Substitutions in a minibinder against acyl carrier protein

The binder covers a mostly helical surface of an acyl carrier protein from Rhodobacterales, where a stretch of nonpolar side chains lies among polar and charged ones. All structures and binding outcomes here are computed predictions, and none is measured in the laboratory.

Target sequence: MMTDLQGTVLDSLRDVGLGPQRIDRAAGGETLFGTGGLLNSIELVQFVAALSERTGVDAFDFMENFQGGTGVFSTVETILDFLEGRRVQAMAS

Starting binder, 93 residues: SPRRIARRLIKVIRQIQRAFKEKGEEEGGPVEIFFNLFIDDLEVLIEVAREIIRTGDRAALREVLNQLLGMRDAFEDYGIDVEKYEDVFEVID

The two are predicted to dock like this:
Amino acid sequence: MMTDLQGTVLDSLRDVGLGPQRIDRAAGGETLFGTGGLLNSIELVQFVAALSERTGVDAFDFMENFQGGTGVFSTVETILDFLEGRRVQAMAS
Amino acid sequence: SPRRIARRLIKVIRQIQRAFKEKGEEEGGPVEIFFNLFIDDLEVLIEVAREIIRTGDRAALREVLNQLLGMRDAFEDYGIDVEKYEDVFEVID
């Protein structure tokens, strides 16, 4: 079952210009950024900006989690885990 | 002409590299690491532009222009002062 957050992430990839085959591979759990990943760094810059605009999460908050290896941008699922954690935080206010 | 536009694009890309280098140095840590990867990948676009200067290849030129257009909206999300780089986007017209 696709969540509203998953749809948001995939729409952000579409904003960068990824075609349906790359979108399907991302949704299927393939690596986004890293060795063999679907995105190069130019695409990643654009993706993070698009995702930031759609989610309201500051682009720098995503970037602060970059150094944890390829964690946050490793797959769609790692991005969803990050966003879900922030959603819970926002609801507690 | 394609050659004149390609020379202008090298200047544009160098300005983008400088902006991201400066911002990365301000932020430090994982942000700087990520921006340096992006800066390195932009060097590949500069090499493509140099080839366009040599060849006049209009299709390659269009591809580089499209990538720069795709990045234009991201600058604001990364705290890049667009007004300081206003002349960067004259080429897009």

At the start, the binder's second helix lies across target Ser41, Ile42, Val45, Met63 and Phe66. Its first helix reaches target Phe60, and its third passes target Gln46, Ala49 and Glu53. Each round makes substitutions in the reference, the best design so far, and is judged against it. The starting binder is the first reference.

Round 1. Is binding up, down or flat after F34Y+L42Y?

Result: Down, by a large predicted margin. In the reference, binder Phe34 sits against target Leu44, Val45, Met63 and Phe66, while Leu42, also on the binder's second helix, touches target Ile42. The variant has no reliable bound structure. Tyrosine hydroxyls may suit these nonpolar contacts poorly, but neither substitution is tested alone.

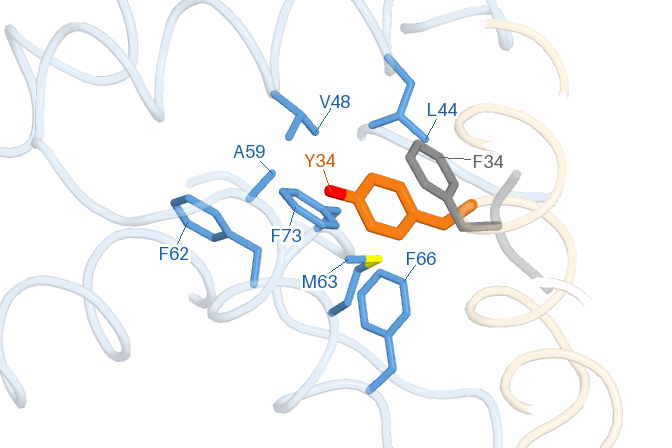
F34Y, with the old side chain in gray, the new one in orange, and target residues including Leu44, Met63 and Phe66 in blue. These views use one predicted model apiece and draw its polar contacts as dashes; some don't hold up in repeat predictions, and the text doesn't count them.

Round 2. What would you expect from I33L+M71Y?

Result: Expect much weaker binding. Binder Ile33 rests on target Phe66, and Met71, on the binder's third helix, meets target Ile42 and Gln46. The variant cannot be placed with confidence. A rigid ring may not fit where flexible methionine does, though the change at 33 could also contribute.

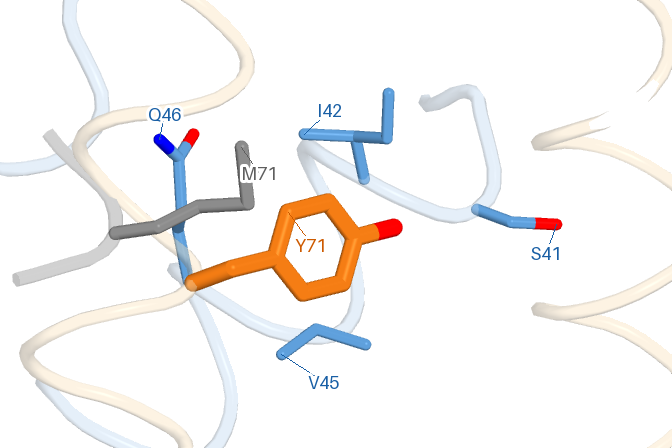
M71Y beside target Ser41, Ile42, Val45 and Gln46.

Round 3. Does P30T damage binding?

Result: It doesn't; predicted binding is stable. Pro30, early in the binder's second helix, touches target Glu64, whereas threonine hydrogen-bonds to the backbone of target Met63. The exchange appears about even, and the starting binder remains the reference.

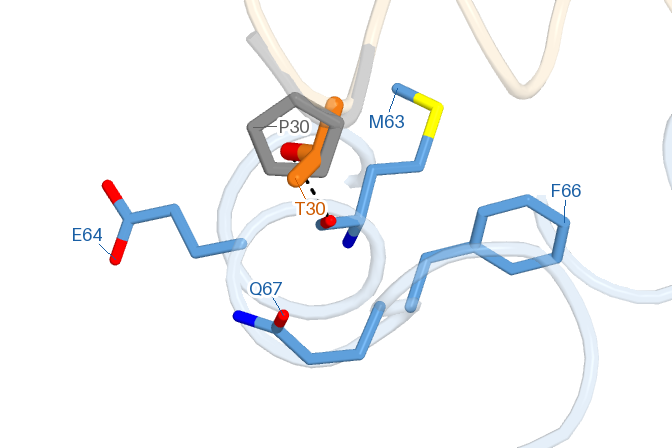
P30T near target Met63, Glu64, Phe66 and Gln67.

Round 4. Is binding lost with N66R+D73R?

Result: No, the prediction is a gain. On the binder's third helix, Asn66 has no lasting target contact and Asp73 only grazes target Glu53. Binder Arg66 forms a salt bridge with target Glu43 and a hydrogen bond to the target's Val16 backbone, despite lying near positively charged target Arg22. Binder Arg73 forms salt bridges with target Asp15 and Glu53 and lies along target Ala49 and Ala50.

Matching the target's acidic side chains probably explains the gain, though each arginine's share is unknown. Both carry forward into the new reference.

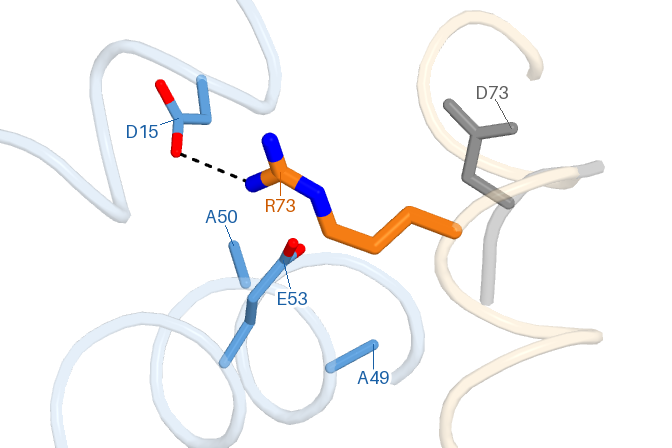
D73R among target Asp15, Ala49, Ala50 and Glu53.

Round 5. Does Y78V improve complementarity at the interface?

Result: No, modelled binding worsens sharply. Tyr78, on the binder's third helix, covers target Val45, Ala59, Phe60 and Met63 and hydrogen-bonds to the Val45 backbone. No dependable complex emerges with valine, which is probably too short to span this patch.

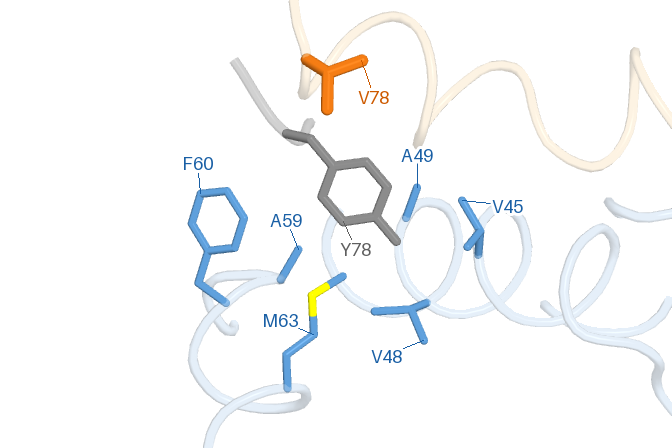
Y78V laid onto the reference pose, near target Val45, Ala59, Phe60 and Met63.

Round 6. Up, down or flat: where does F20V+L42W take binding?

Result: Far down, in the prediction. Phe20, on the binder's first helix, touches target Val45, and binder Leu42 meets target Ile42. Valine may leave a gap and tryptophan may crowd its neighbours, but the variant's placement is too uncertain to tell. Both rounds that put a ring at binder position 42 fare badly, each with a second substitution clouding the cause.

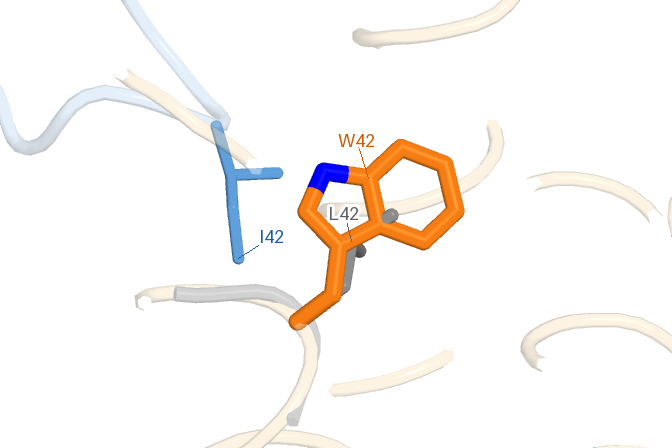
L42W laid onto the reference pose, beside target Ile42.

Round 7. What would you expect if the binder carried M71K?

Result: Expect far weaker binding. Binder Met71 lies against target Gln46 and shares a backbone hydrogen bond with it. Lysine yields no trustworthy bound arrangement. It is similarly long and flexible, so the likely difficulty is a charge in a place that suits a nonpolar chain.

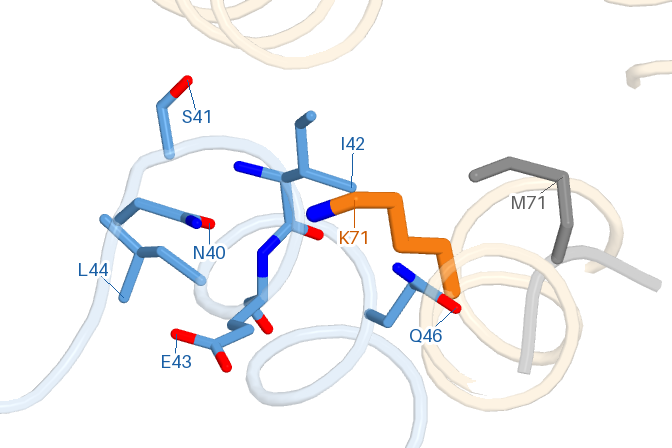
M71K laid onto the reference pose, near target Ile42, Glu43 and Gln46.

Round 8. Does F38V harm binding to the target?

Result: It doesn't; predicted binding improves. Phe38, on the binder's second helix, contacts target Ile42 and Val45. Valine keeps the Val45 contact and settles against target Ser41, with a backbone hydrogen bond. Elsewhere, binder Phe35 reaches target Val45, binder Ala74 meets target Gln46, and binder Asp77 hydrogen-bonds to target Ser52. A smaller nonpolar side chain may let the helices seat more closely. Val38 joins the reference.

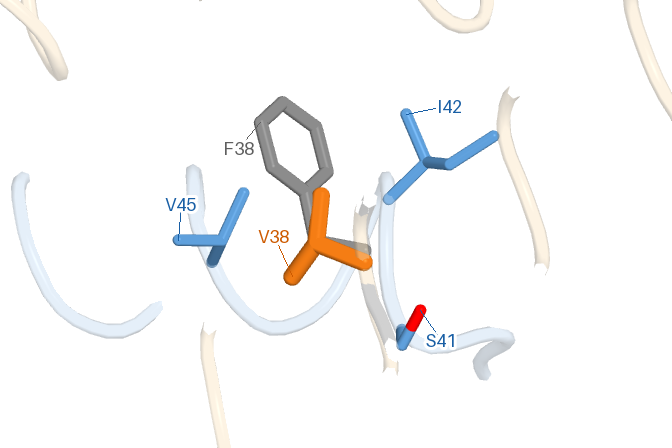
F38V facing target Ser41, Ile42 and Val45.

Round 9. Is binding lost with Y78F?

Result: No, computed binding strengthens. Removing the hydroxyl costs the hydrogen bond to the target's Val45 backbone, but the ring stays on target Val45, Ala59, Phe60 and Met63 and touches Val48 in place of Ala49. This patch seems to value a nonpolar ring above that bond. Phe78 carries forward.

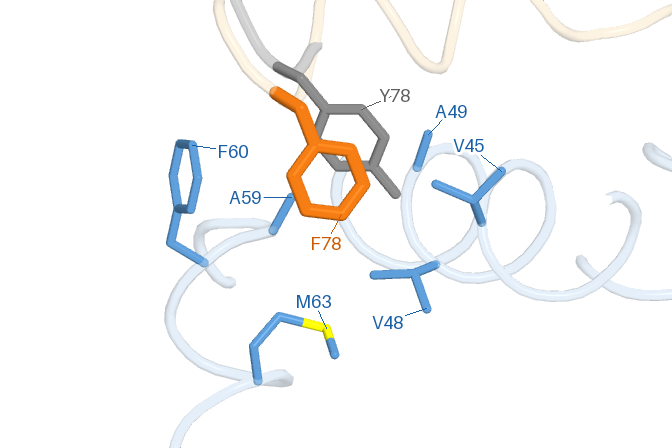
Y78F with target Val45, Val48, Ala49, Ala59, Phe60 and Met63.

Round 10. Does P30Y+M71N improve the fit to the target?

Result: No, predicted binding is much worse. Binder position 30 moves from target Met63 to target Phe66 and Gln67. Binder Met71 now only brushes target Ile42 and Gln46, and asparagine brushes just Gln46. Binder Phe20 also loses target Val45, and binder Val31 loses target Met63. Given round 7, methionine may support the binder's own packing, although this pair does not isolate it.

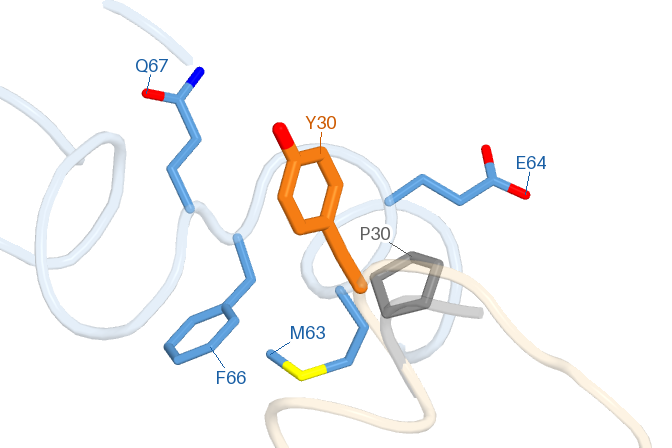
P30Y near target Met63, Glu64, Phe66 and Gln67.

Round 11. Is binding up, down or flat after V38E?

Result: Down, with a steep predicted fall. Binder Val38 fits against target Ser41 and Val45, while the glutamate variant finds no convincing position. Burying a longer, charged side chain here is probably costly.

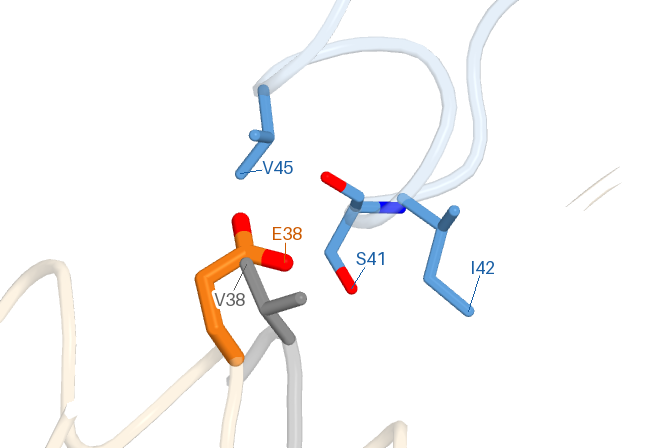
V38E facing target Ser41, Ile42 and Val45.

Round 12. What would you expect from R73M+D77K?

Result: Expect roughly unchanged binding. Binder Met73 keeps arginine's contacts with target Ala49, Ala50 and Glu53 but gives up the salt bridges to Asp15 and Glu53. At binder position 77, lysine replaces a negative charge near target Glu53 with a salt bridge to it. The loss and gain may cancel, and the reference keeps Arg73 and Asp77.

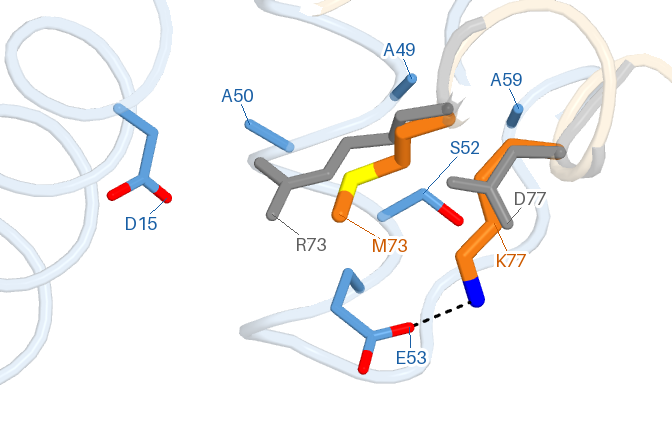
R73M+D77K near target Asp15, Ala49, Ala50, Ser52 and Glu53.

Round 13. Does F34Q damage binding?

Result: It does; modelled binding suffers. Binder Gln34 retains target Met63 and Phe66 and adds target Phe33, but loses phenylalanine's contacts with Leu44 and Val45. Binder Leu37 also loses target Phe66 and its backbone hydrogen bond with target Ser41. A polar amide appears to fill this hydrophobic site poorly.

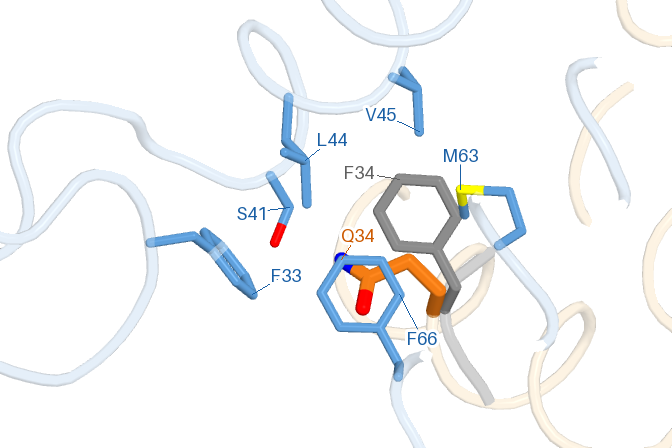
F34Q among target Phe33, Leu44, Val45, Met63 and Phe66.

Round 14. Is binding lost with V31S?

Result: No, it is predicted to hold. Val31, on the binder's second helix, touches target Phe60 and Met63, and serine keeps only Phe60. Binder Lys23 and Phe35 gain contact with that same ring, perhaps compensating. The reference is unchanged.

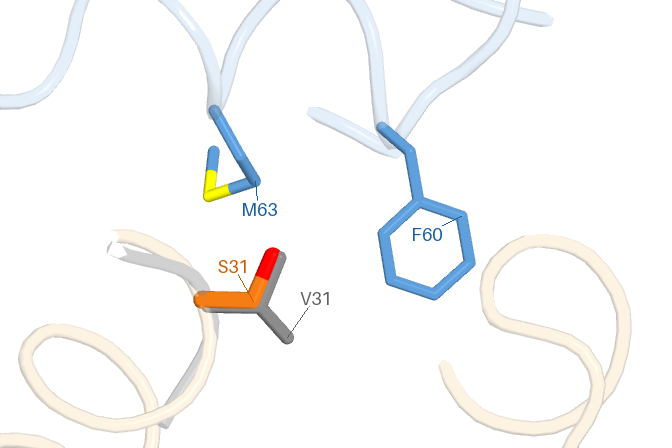
V31S beside target Phe60 and Met63.

Round 15. Does F78L improve complementarity with the target?

Result: No, computed binding worsens. Binder Leu78 still meets target Phe60 and Met63 but no longer reaches Val45, Val48 or Ala59. Together with round 5, this suggests that the position needs the breadth of a ring as well as nonpolar character.

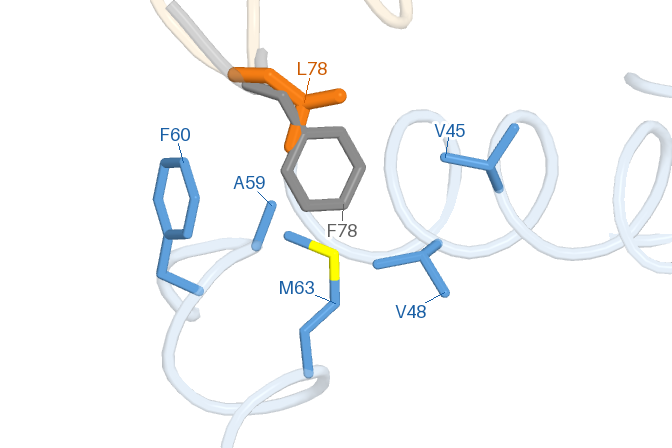
F78L with target Val45, Val48, Ala59, Phe60 and Met63.

Round 16. Up, down or flat: how is binding after F34E+R66E?

Result: Down, and the predicted loss is large. Binder Glu34 leaves target Leu44, Val45 and Phe66, touching target Phe33 and Met63 and hydrogen-bonding to target Gln67. Binder Glu66 loses arginine's salt bridge to target Glu43 and finds no stable partner. Binder Leu37 and Val38 lose their backbone hydrogen bonds with target Ser41. Either acid could be costly, one on a nonpolar patch and the other near an acidic one.

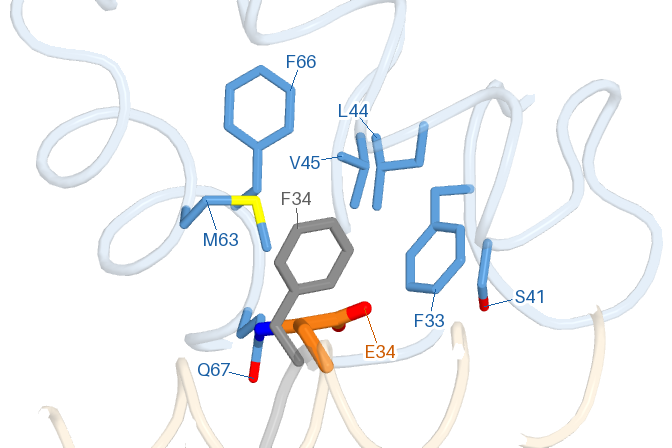
F34E among target Phe33, Leu44, Val45, Met63, Phe66 and Gln67.

The best design overall is the reference from round 9, carrying F38V+N66R+D73R+Y78F. It ranks far above the start in predicted binding, and its interface is modelled with confidence.

Final sequence: SPRRIARRLIKVIRQIQRAFKEKGEEEGGPVEIFFNLVIDDLEVLIEVAREIIRTGDRAALREVLRQLLGMRRAFEDFGIDVEKYEDVFEVID

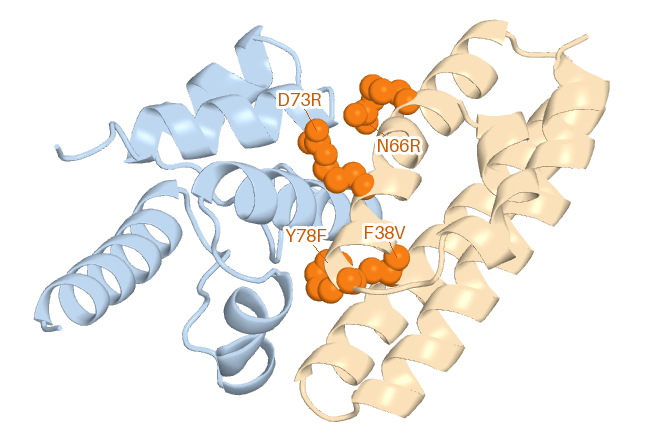
The whole final complex, with the target in pale blue, the binder in pale orange and the side chains that differ from the start as orange spheres.

What does this target want from a binder?

The predictions favor a nonpolar centre. On the binder, that means phenylalanine at 34 against target Leu44, Val45, Met63 and Phe66, phenylalanine at 78 spanning target Val45, Val48, Ala59, Phe60 and Met63, and a compact valine at 38 beside target Ser41. They also favor positive charge on the third helix facing target Asp15, Glu43 and Glu53. Arginines at 66 and 73 supply it together, and methionine at 73 with lysine at 77 serves about as well.

The predictions support keeping binder Met71 and, less certainly, Leu42, while threonine at 30 or serine at 31 is tolerated. They disfavor glutamate at 38, lysine at 71, polar side chains at 34, and smaller aliphatic side chains in place of the ring at 78.